# Mutating a minibinder against a cytosine-specific methyltransferase

Target, cytosine-specific methyltransferase: MGKNSVIDLFAGCGGFSIGFEKAGFHVTKAVEIDKQIAHTYSMNHANVLMLNDDIGSVDNEYNFTRGEAEVIVGGPPCQGFSMAGARIRKNGFIDDPRNYLFKHYLNVVKIVRPKVFVFENVKGILSMKKGEIFREIVSAFSNPANFDGNHYFINYKTVKAIEFGVPEKRERLFVIGTLNKSIELEKLEQLTRTQILAENPSFFDDVTVGDAIAGLPMPSEDGMIENPRPCNRYQEYLCSKNDTLTNHKATIHTETAVGRMRQIQKGQNWTSLEEEIRSVHSGSYGRMSWDEPSATITTRFDTPSGGRFTHPEENRTITPREAARIQSFPDDFVFYGSKSSICKQIGNAVPPKLSFFIASLIKNIIYEHS

Starting minibinder: MRIVSAYFAVLPAPDGRARPLHVTLSSPEGEEPTPEALRELERLARRAAERRGISTVTIRLRRTVA

The predicted pose of the binder on its target:
């Protein structure tokens, strides 16, 4: 077991991994089922064993060892809970499909026994089935029967990315489990904030779509552009030393879609008709504002019908590079695969800048109160 | 970034059929993977072979340019 070691379960392209490595952790092993997404991960994260498989096939003692990592991170998708009511008829016991993904996370925690784990999900899980689902999750990690008489103390918080200097109205639940150790989360958050501000005074500044994407040249057919100089502190945080950036390729839209986008641009100054103009375009063709944070970047930010993802000035949806910057990905991060895969990689990721804050907090949990 | 790929036989299915587990490992250009990462790769390969009753496993390194 190495000091500062991390396992990234449900890794995606590595949003968690980016922030943890920036904070001084060493990710040693990752799990990701999708081949294209696992390839992006491996091309951006050196010396990590990527298990490209279903976690349910690898959540066992053949693939994980007691004590191999100090931290486990991961964000299993939440959708299993909404489909859970279909399985009833087995020996009077219900084989509940709602457990299947978080159960695999739990299985790896039971084997590895990290000092800390971080579980990420949508905040809606807190109220699902009148809180019963979340209580079941907490109970599983707090149950000494699962851990040879040991257990995890659970702290959780809904986090807004905009509060951490990310130009996005993204909210997510973070659940932090600490082995046999109670923590004072608010005090540790303040310590972490103070430490980060000492090194980067602008880290928590409010930021906008403009802070992320202003100054990018026009998209190119192959997605490669010359690397512009950063024009603000947010871009300085993300900037690459490479001569080029990648993934700056625009989606080609129908003439009808382009026509709709053009109308939204014209109507932004008609205050008496603001609701009607928005209703005419069903709200789905929303144009982003330079001076505002983005709506949550979804896995369909490439389509006008998917929400407010029309570029502030151009009649197109934002590119993967633009979405990645809004999600706070470093400019030298390269996405591989089909457009639909890349949109999933970006839309499902924990913003790396937020991940860095979480990782810095976990470092204080492990080393300030151990 | 250089990618090293390894494939293992894994026995995950109820019908007993083995399927490959694809494990990838990468290093910066001009560098080899760390000894620690290589040892863990070898450990995973041996454990996968043990599950199939195979006493010997060969790791084949394939270099992939991004």
């Amino acid at each position: 077991m190495g000091k500062n070691s991390v396992i990234d379960l449900f890794a995606g392209c590595g949003g968690f991994s980016i922030g943890f490595e920036k904070a001084g952790f060493h990710v040693t092993k990752a799990v990701e089922i999708d081949k294209q997404i696992a390839h992006t991960y491996s091309m951006n994260h050196a010396n990590v064993l990527m298990l490209n498989d279903d976690i349910g096939s690898v959540d066992n003692e053949y693939n994980f060892t007691r004590g191999e990592a100090e931290v486990i991170v991961g964000g299993p998708p939440c959708q299993g809970f909404s489909m859970a009511g279909a399985r009833i008829r087995k020996n009077g016991f219900i084989d509940d499909p709602r457990n299947y993904l978080f159960k695999h996370y739990l299985n790896v925690v039971k084997i590895v026994r990290p000092k800390v784990f971080v579980f990420e999900n949508v905040k809606g899980i807190l109220s699902m089935k009148k809180g019963e689902i979340f209580r079941e999750i907490v109970s599983a990690f707090s149950n000494p029967a699962n851990f040879d008489g040991n257990h995890y103390f659970i702290n959780y918080k809904t986090v807004k990315a905009i509060e951490f200097g990310v130009p996005e109205k993204r909210e997510r639940l973070f659940v932090i489990g600490t082995l046999n150790k109670s923590i004072e989360l608010e005090k540790l958050e303040q310590l972490t904030r103070t430490q980060i501000l000492a090194e980067n005074p602008s880290f928590f500044d409010d930021v906008t779509v403009g802070d992320a994407i202003a100054g990018l040249p026009m998209p190119s057919e192959d997605g490669m552009i010359e690397n512009p100089r950063p024009c603000n502190r947010y871009q300085e945080y993300l900037c690459s030393k490479n001569d080029t950036l990648t993934n700056h390729k625009a989606t080609i839209h129908t003439e009808t879609a382009v026509g709709r986008m053009r109308q939204i641009q014209k109507g932004q100054n008609w205050t008496s008709l603001e609701e009607e103009i928005r209703s005419v375009h069903s709200g789905s063709y929303g144009r982003m504002s330079w001076d505002e944070p983005s709506a949550t970047i979804t896995t369909r930010f490439d389509t006008p019908s998917g929400g407010r993802f029309t570029h502030p000035e151009e009649n197109r949806t934002i590119t993967p590079r633009e979405a990645a910057r809004i999600q706070s990905f470093p400019d030298d991060f390269v996405f591989y695969g089909s457009k639909s895969s890349i949109c999933k990689q970006i839309g499902n990721a924990v913003p790396p800048k937020l991940s860095f804050f979480i990782a810095s907090l976990i470092k204080n949990i492990i080393y300030e109160h151990s | 970034m250089r990618i090293v790929s390894a494939y293992f036989a894994v026995l995950p299915a109820p019908d007993g059929r083995a399927r490959p587990l694809h494990v990838t490992l990468s290093s910066p250009e001009g560098e080899e993977p760390t000894p620690e990462a290589l040892r863990e790769l070898e450990r995973l390969a041996r454990r996968a072979a043990e599950r199939r009753g195979i006493s010997t496993v060969t790791i084949r390194l394939r270099r992939t340019v991004a």

All structures and binding effects described here were computed rather than measured.

## Design 1: p.Pro12Ile + p.His22Asn

This pair was strongly favored by the calculation over the starting sequence and became the reference. Position 12, in the binder's first strand, had no stable target contact before or after. Loop residue Asn22 made the same backbone hydrogen bond to target Asn52 as histidine had. Elsewhere, binder Arg2 gained packing against target Met43 and hydrogen bonds to the backbones of Met43 and Asp332. Isoleucine suits a strand better than proline and may have steadied the fold, but neither mutation was tested alone.

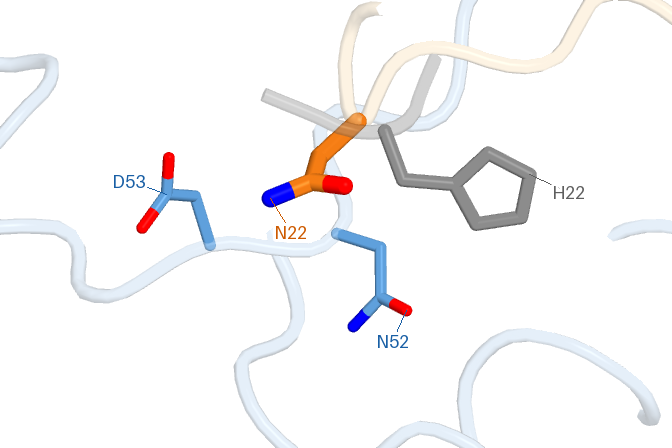
The p.His22Asn site, with the old side chain in gray, the new one in orange, and target Asn52 and Asp53 in blue. Dashes in these pictures mark polar contacts in a single prediction; the discussion ignores those that don't recur across predictions.

## Design 2: p.Thr34Asp + p.Ala37Gln

Predicted affinity increased, and both mutations were carried forward. Loop residue Asp34 kept threonine's backbone hydrogen bond to target Asn47 and also rested against that residue. In the binder helix, Ala37 had only grazed the target, whereas Gln37 reached target Thr28 and hydrogen-bonded to the backbones of Thr28 and Asn47. A long amide side chain plausibly suited these loop backbones, although its share of the gain was not isolated.

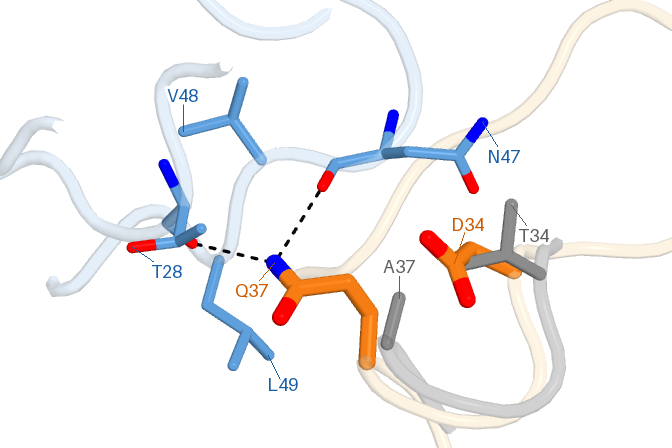
The p.Thr34Asp and p.Ala37Gln sites with target Thr28, Asn47, Val48 and Leu49.

## Design 3: p.Arg2Lys + p.Ala66Asn

These terminal loop mutations left predicted binding about the same, so the reference stood. Lys2 retained arginine's hydrogen bonds to target Asn44 and Asp332, lost the one to the Met43 backbone, and added packing against Val334. Binder residue 66 lay against target Tyr336 as either alanine or asparagine.

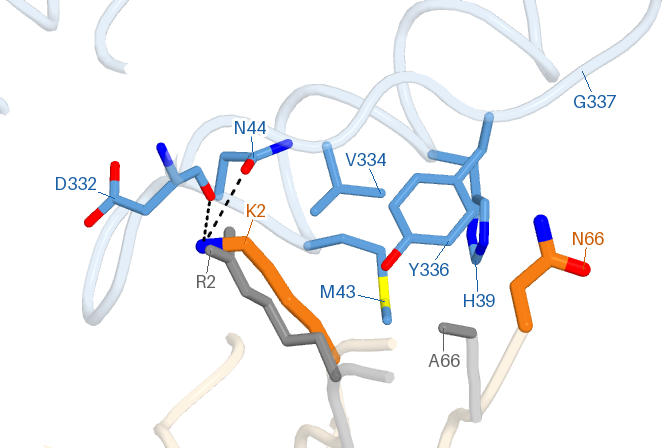
The p.Arg2Lys and p.Ala66Asn sites near target Met43, Asn44, Asp332, Val334 and Tyr336.

## Design 4: p.Arg2Lys + p.Arg51Ile

The calculation had no clear preference for this pair, and it was not kept. Lys2 behaved much as before, adding a hydrogen bond from its backbone to target Tyr336. In the helix, Ile51 leaned on target Tyr62 as arginine had, suggesting that this contact did not require a charge.

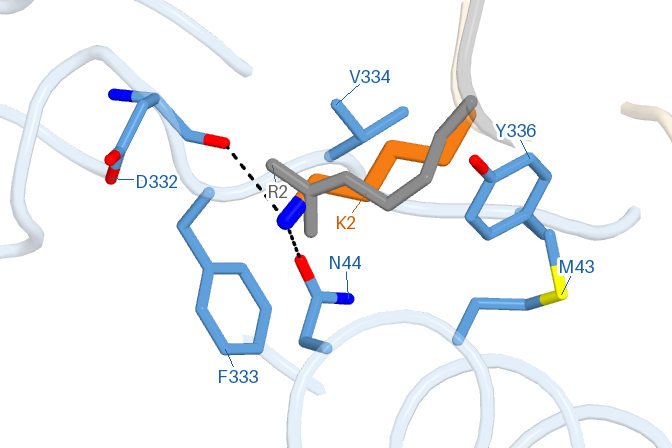
The p.Arg2Lys site among target Met43, Asn44, Asp332, Val334 and Tyr336.

## Design 5: p.Asn22Ile + p.Leu25Tyr

This design underperformed severely in silico and was dropped. In the reference, loop residue Asn22 paired with the backbone of target Asn52, while Leu25, in the third strand, nestled against target Asn47, Val48 and Leu49. The variant could not be placed reliably, leaving its contacts unknown. Tyrosine may have been too bulky for the leucine site, but Ile22 could also have contributed.

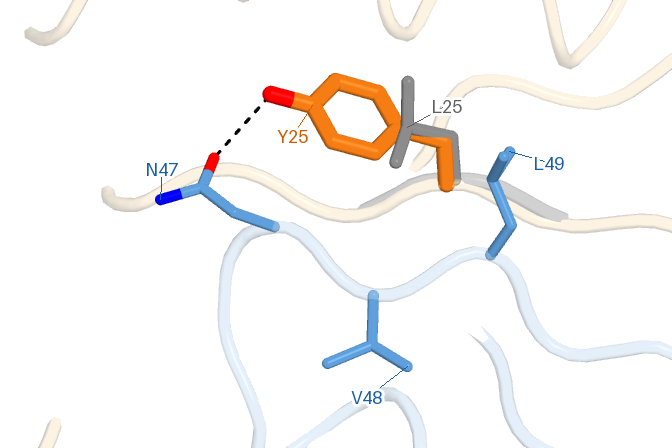
The p.Leu25Tyr site with target Asn47, Val48 and Leu49.

## Design 6: p.Gln37Leu + p.Glu40Asp

Together, these helix mutations were computed to be highly unfavorable, and the reference stayed. Leu37 contacted target Thr28, Asn47 and Leu49 but could not supply glutamine's side-chain hydrogen bonds. The shorter Asp40 lost the salt bridge to target Lys29 and scarcely reached Leu49. Binder Val23 also lost contact with target Leu49, and binder Arg43 its hydrogen bond to target Thr65. The penalty may have reflected these losses in combination.

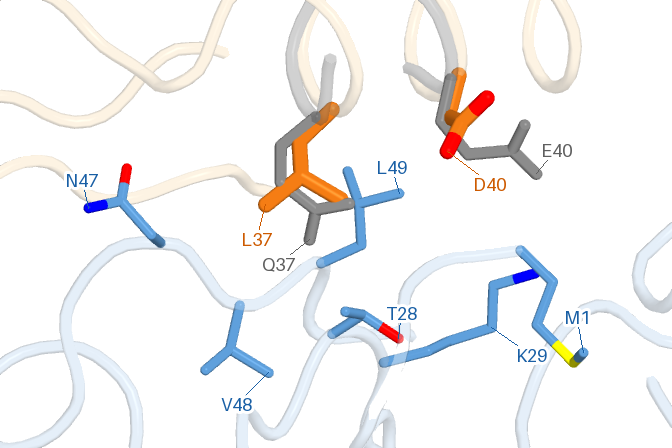
The p.Gln37Leu and p.Glu40Asp sites beside target Thr28, Lys29, Asn47 and Leu49.

## Design 7: p.Arg2Asn + p.Val23Ile + p.Arg43Phe

Predicted affinity hardly moved, and none of these mutations was retained. Asn2 still hydrogen-bonded to target Met43 and Asn44, and exchanged the Asp332 bond for one from its backbone to Tyr336. Strand residue Ile23 kept target Leu51 but lost Leu49. In the helix, Phe43 gave up the hydrogen bond to target Thr65 while removing a positive charge near target Lys29, so gains and losses may have cancelled.

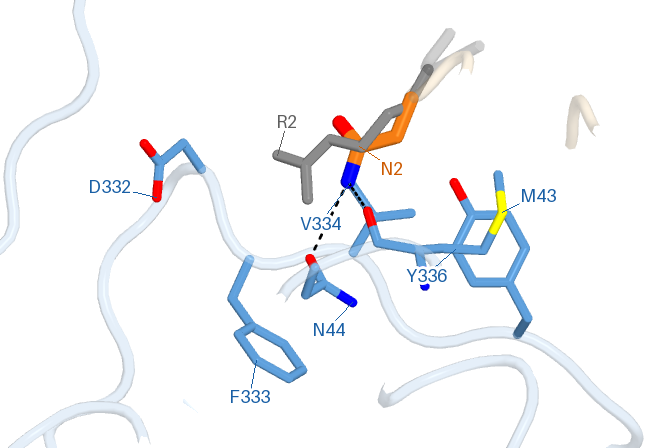
The p.Arg2Asn site with target Met43, Asn44, Asp332 and Tyr336.

## Design 8: p.Leu41Asp + p.Arg47Asn

The calculation strongly disfavored this helix pair, which was discarded. Leu41 had covered target Leu49, and binder Arg47 had lain against target Tyr62 while hydrogen-bonding to the Glu61 backbone. No dependable binding arrangement emerged for the variant. Putting a carboxylate at a hydrophobic contact was a plausible cause, though it could not be separated from the loss of arginine.

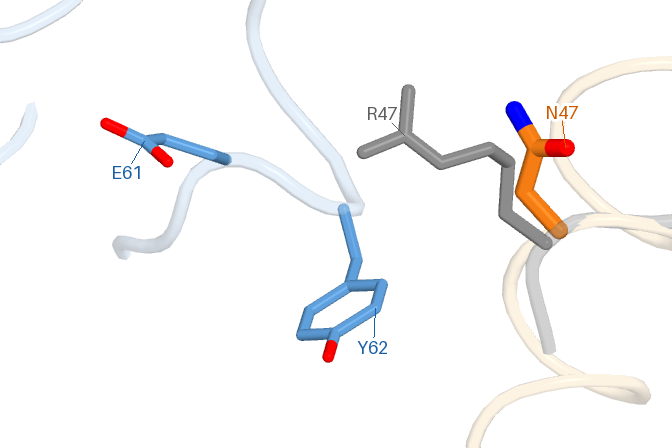
The p.Arg47Asn site, with the variant overlaid on the reference pose, near target Glu61 and Tyr62.

## Design 9: p.Glu40Asn + p.Ala66Arg

This design roughly matched the reference in silico and did not replace it. Asn40 lost the salt bridge to target Lys29, while terminal Arg66 preserved the contact with target Tyr336. Binder Arg47 took over from Arg43 in hydrogen-bonding to target Thr65. The salt bridge thus appeared dispensable here, making its loss an incomplete explanation for design 6.

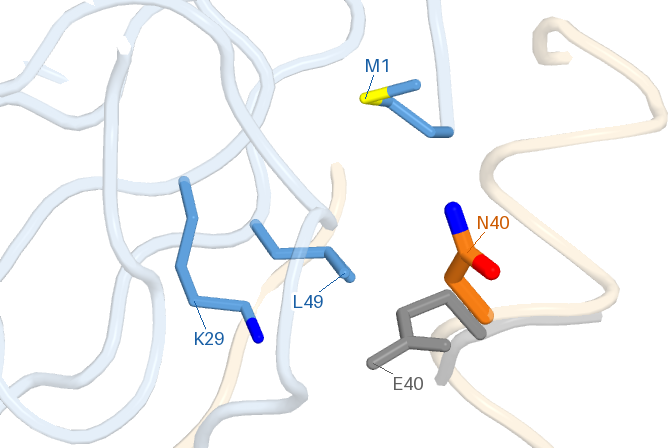
The p.Glu40Asn site with target Met1, Lys29 and Leu49.

## Design 10: p.Ala6Ile + p.Leu61Met

These mutations were predicted to strengthen binding and entered the reference. Positions 6 and 61, in the binder's first and fourth strands, made no persistent target contact in either form, so the contacts did not explain the gain. Better packing within the binder was one possibility.

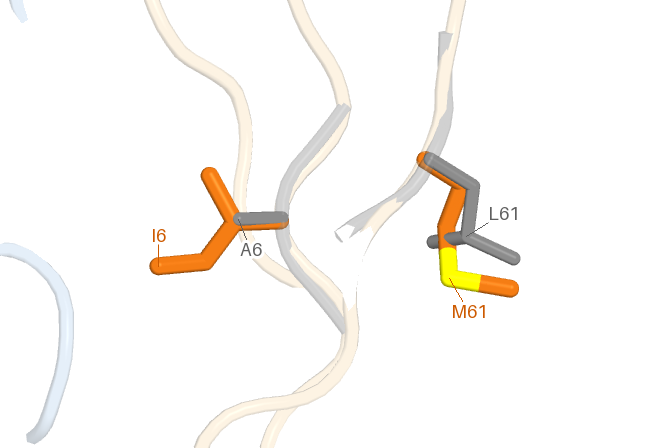
The p.Ala6Ile and p.Leu61Met sites, with no target residue close enough to draw.

## Design 11: p.Asn22Pro + p.Ser26Gly + p.Leu44Met

The computed effect was about neutral, leaving the reference unchanged. Pro22 kept the backbone bond to target Asn52 and added contact with Asp53. In the third strand, Gly26 lost serine's hydrogen bonds to target Ser42 and His45 but preserved backbone pairing with Asn47. Helix residue Met44 reached target Leu51 as well as Asn63. Added packing may have offset the lost bonds, or those bonds may have contributed little.

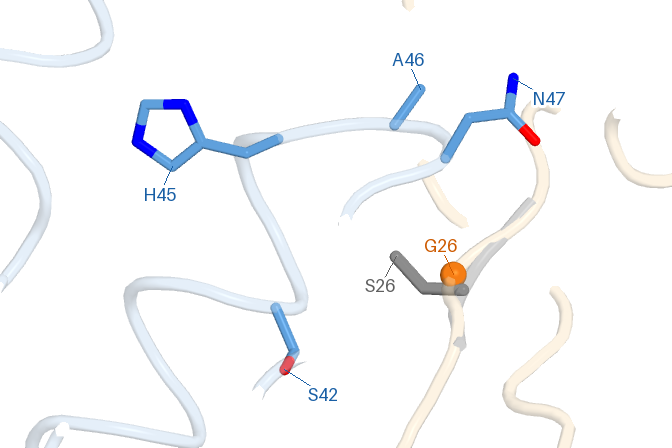
The p.Ser26Gly site beside target Ser42, His45, Ala46 and Asn47.

## Design 12: p.Asn22His + p.Asp34Thr + p.Ile54Arg

Predicted affinity decreased sharply with these loop mutations, and they were rejected. His22 still paired with target Asn52, but Thr34 lost the backbone hydrogen bond to target Asn47 and only brushed it. Binder position 54 had no lasting target contact either way. Looser contact at Asn47 may have mattered, although threonine had made that bond in the starting design, and the other mutations could not be ruled out.

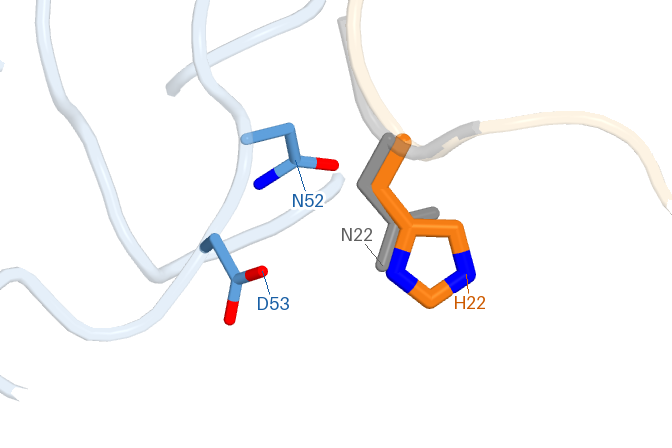
The p.Asn22His site with target Asn52 and Asp53.

## Design 13: p.Arg2Lys + p.Ser5Asp + p.Arg47Ser

This combination outperformed the reference in silico and replaced it. Lys2 kept arginine's contacts with target Met43 and Asp332, adding packing against Val334 and hydrogen bonds with Asn44 and Tyr336. Binder Met1 also gained contact with Tyr336. Asp5, in the first strand, had no regular target partner. Ser47 lost the bond to target Glu61 and most contact with Tyr62, and binder Arg43 released target Thr65. Lys2 had made similar contacts in designs 3 and 4 without a net gain, so it could not take sole credit.

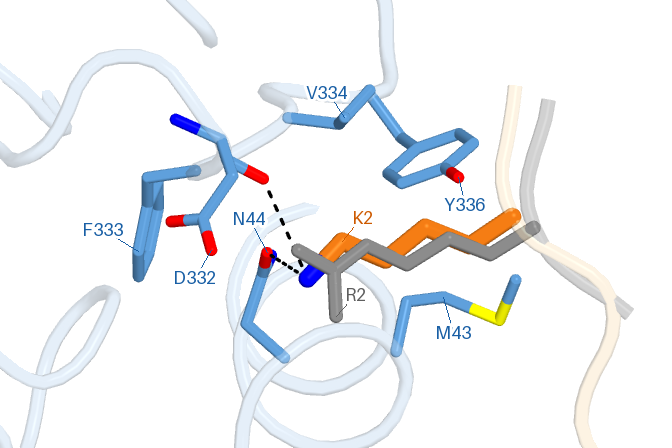
The p.Arg2Lys site with target Met43, Asn44, Asp332, Val334 and Tyr336.

## Design 14: p.Asn22Asp + p.Gln37Ala + p.Leu44Ile

Neither favored nor disfavored by the calculation, this design was set aside. Asp22 maintained the backbone bond to target Asn52 and added packing there. Ala37 lost glutamine's hydrogen bonds, and Ile44 only skimmed target Asn63 and nearby residues. Possibly in compensation, binder Val23 regained target Leu49 and binder Arg43 bonded to the backbone of target Tyr62. Gln37 therefore did not appear essential in this background.

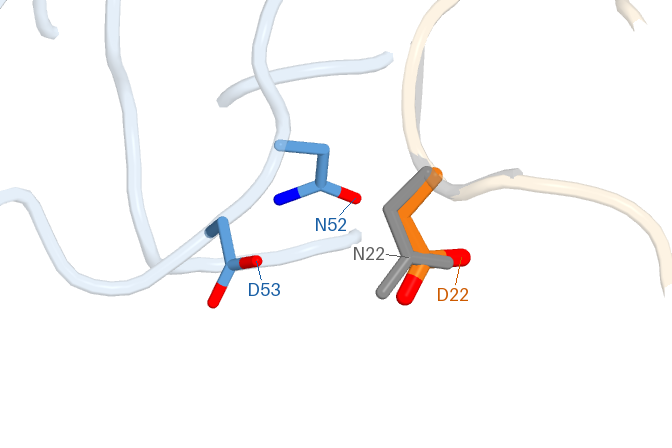
The p.Asn22Asp site next to target Asn52 and Asp53.

## Design 15: p.Met1Tyr + p.Val23Met

Predicted binding was essentially unchanged, and so the reference remained. At the binder's N-terminus, Tyr1 extended beyond target Val334 and Tyr336 to Met224 and Thr246, while strand residue Met23 lost valine's close fit against target Leu51. Binder Arg43 and Leu44 picked up target Thr65 and Leu49, respectively. The wider reach brought no net computed benefit.

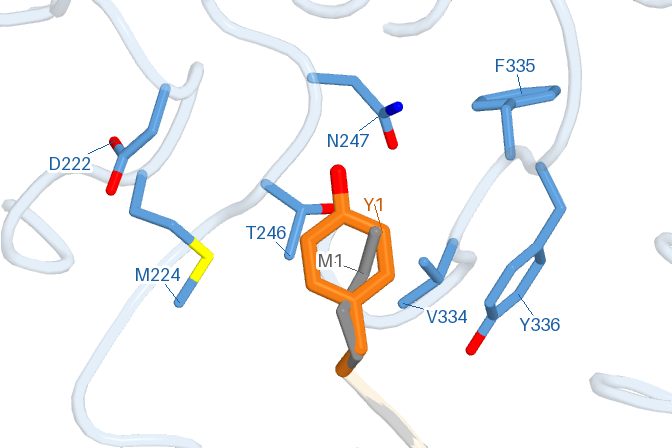
The p.Met1Tyr site among target Met224, Thr246, Val334 and Tyr336.

## Design 16: p.Asp34Asn + p.Ser47Ala

This pair performed on a par with the reference in silico and was not adopted. Asn34 reproduced aspartate's contacts with target Asn47, suggesting that the negative charge was unnecessary. Binder Ala47 lost serine's already marginal contact with target Tyr62, whose backbone gained a hydrogen bond from binder Arg43.

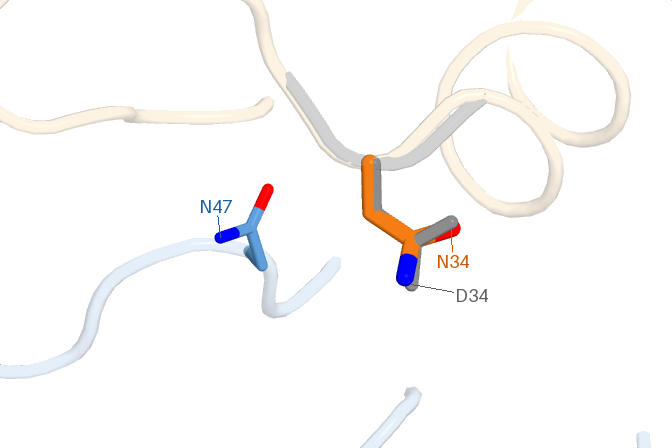
The p.Asp34Asn site with target Asn47.

## Design 17: p.Lys2Tyr + p.Leu44Phe

These mutations were predicted to weaken binding and were not kept. Tyr2 engaged target Met43 but lost lysine's contacts with Asn44, Asp332, Val334 and Tyr336, and binder Met1 also left Tyr336. In the helix, Phe44 gained target Leu51 and Gln37 settled against target Asn47, while Glu40 separated from target Lys29. Either aromatic ring could have disturbed its surroundings enough to outweigh the new packing.

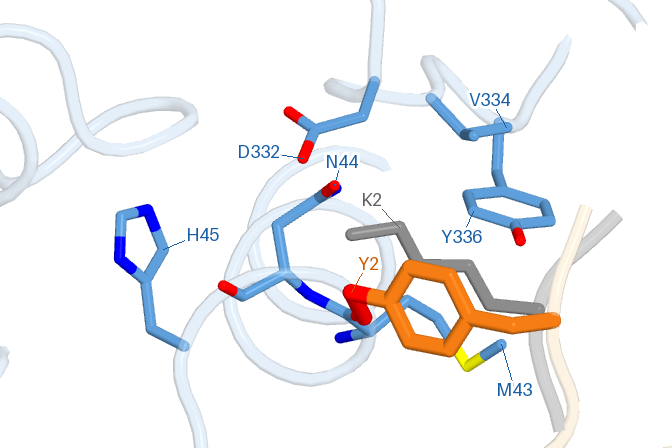
The p.Lys2Tyr site near target Met43, Asn44, Asp332, Val334 and Tyr336.

## The resulting binder

Design 13 was the best overall, with a large predicted improvement over the start. It carried p.Arg2Lys + p.Ser5Asp + p.Ala6Ile + p.Pro12Ile + p.His22Asn + p.Thr34Asp + p.Ala37Gln + p.Arg47Ser + p.Leu61Met, and its interface was modelled with confidence.

Final sequence: MKIVDIYFAVLIAPDGRARPLNVTLSSPEGEEPDPEQLRELERLARSAAERRGISTVTIRMRRTVA

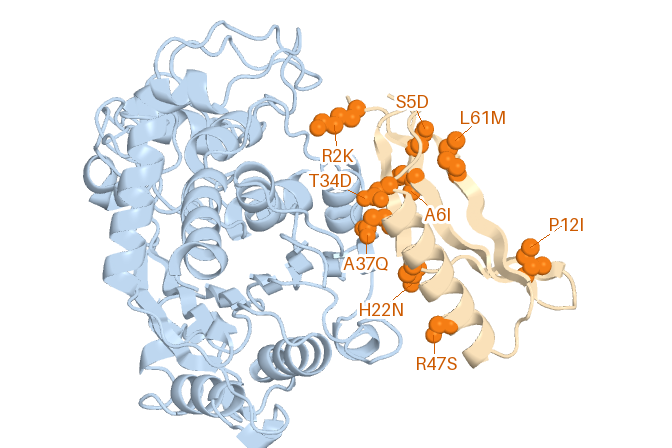
The whole final complex, with the target in pale blue, the binder in pale orange, and side chains that differ from the start as orange spheres.

## What the predictions favored against this target

The favored interface centered on backbone pairing of binder Asn22, Thr24 and Ser26 with target Asn52, Met50 and Asn47. Aliphatic side chains accompanied it, with binder Val23 against target Leu51, and binder Leu25 and Leu41 against target Leu49. Position 22 accepted asparagine, aspartate or proline in the combinations tried.

Around that center, the predictions favored aspartate or asparagine at binder position 34, beside target Asn47. Binder Gln37 and Glu40 supplied long polar side chains toward target Thr28 and Lys29, though each was replaceable in some background. At binder position 2, lysine, arginine or asparagine suited the site around target Met43 and Asn44. Some gains also came with mutations away from the interface, including isoleucines at strand positions 6 and 12.

The combinations to avoid, by these predictions, included tyrosine at binder position 2 or 25, aspartate at 41, Leu37 together with Asp40, and His22 together with Thr34 and Arg54. Each warning came from several mutations made at once, so none was established for a single residue.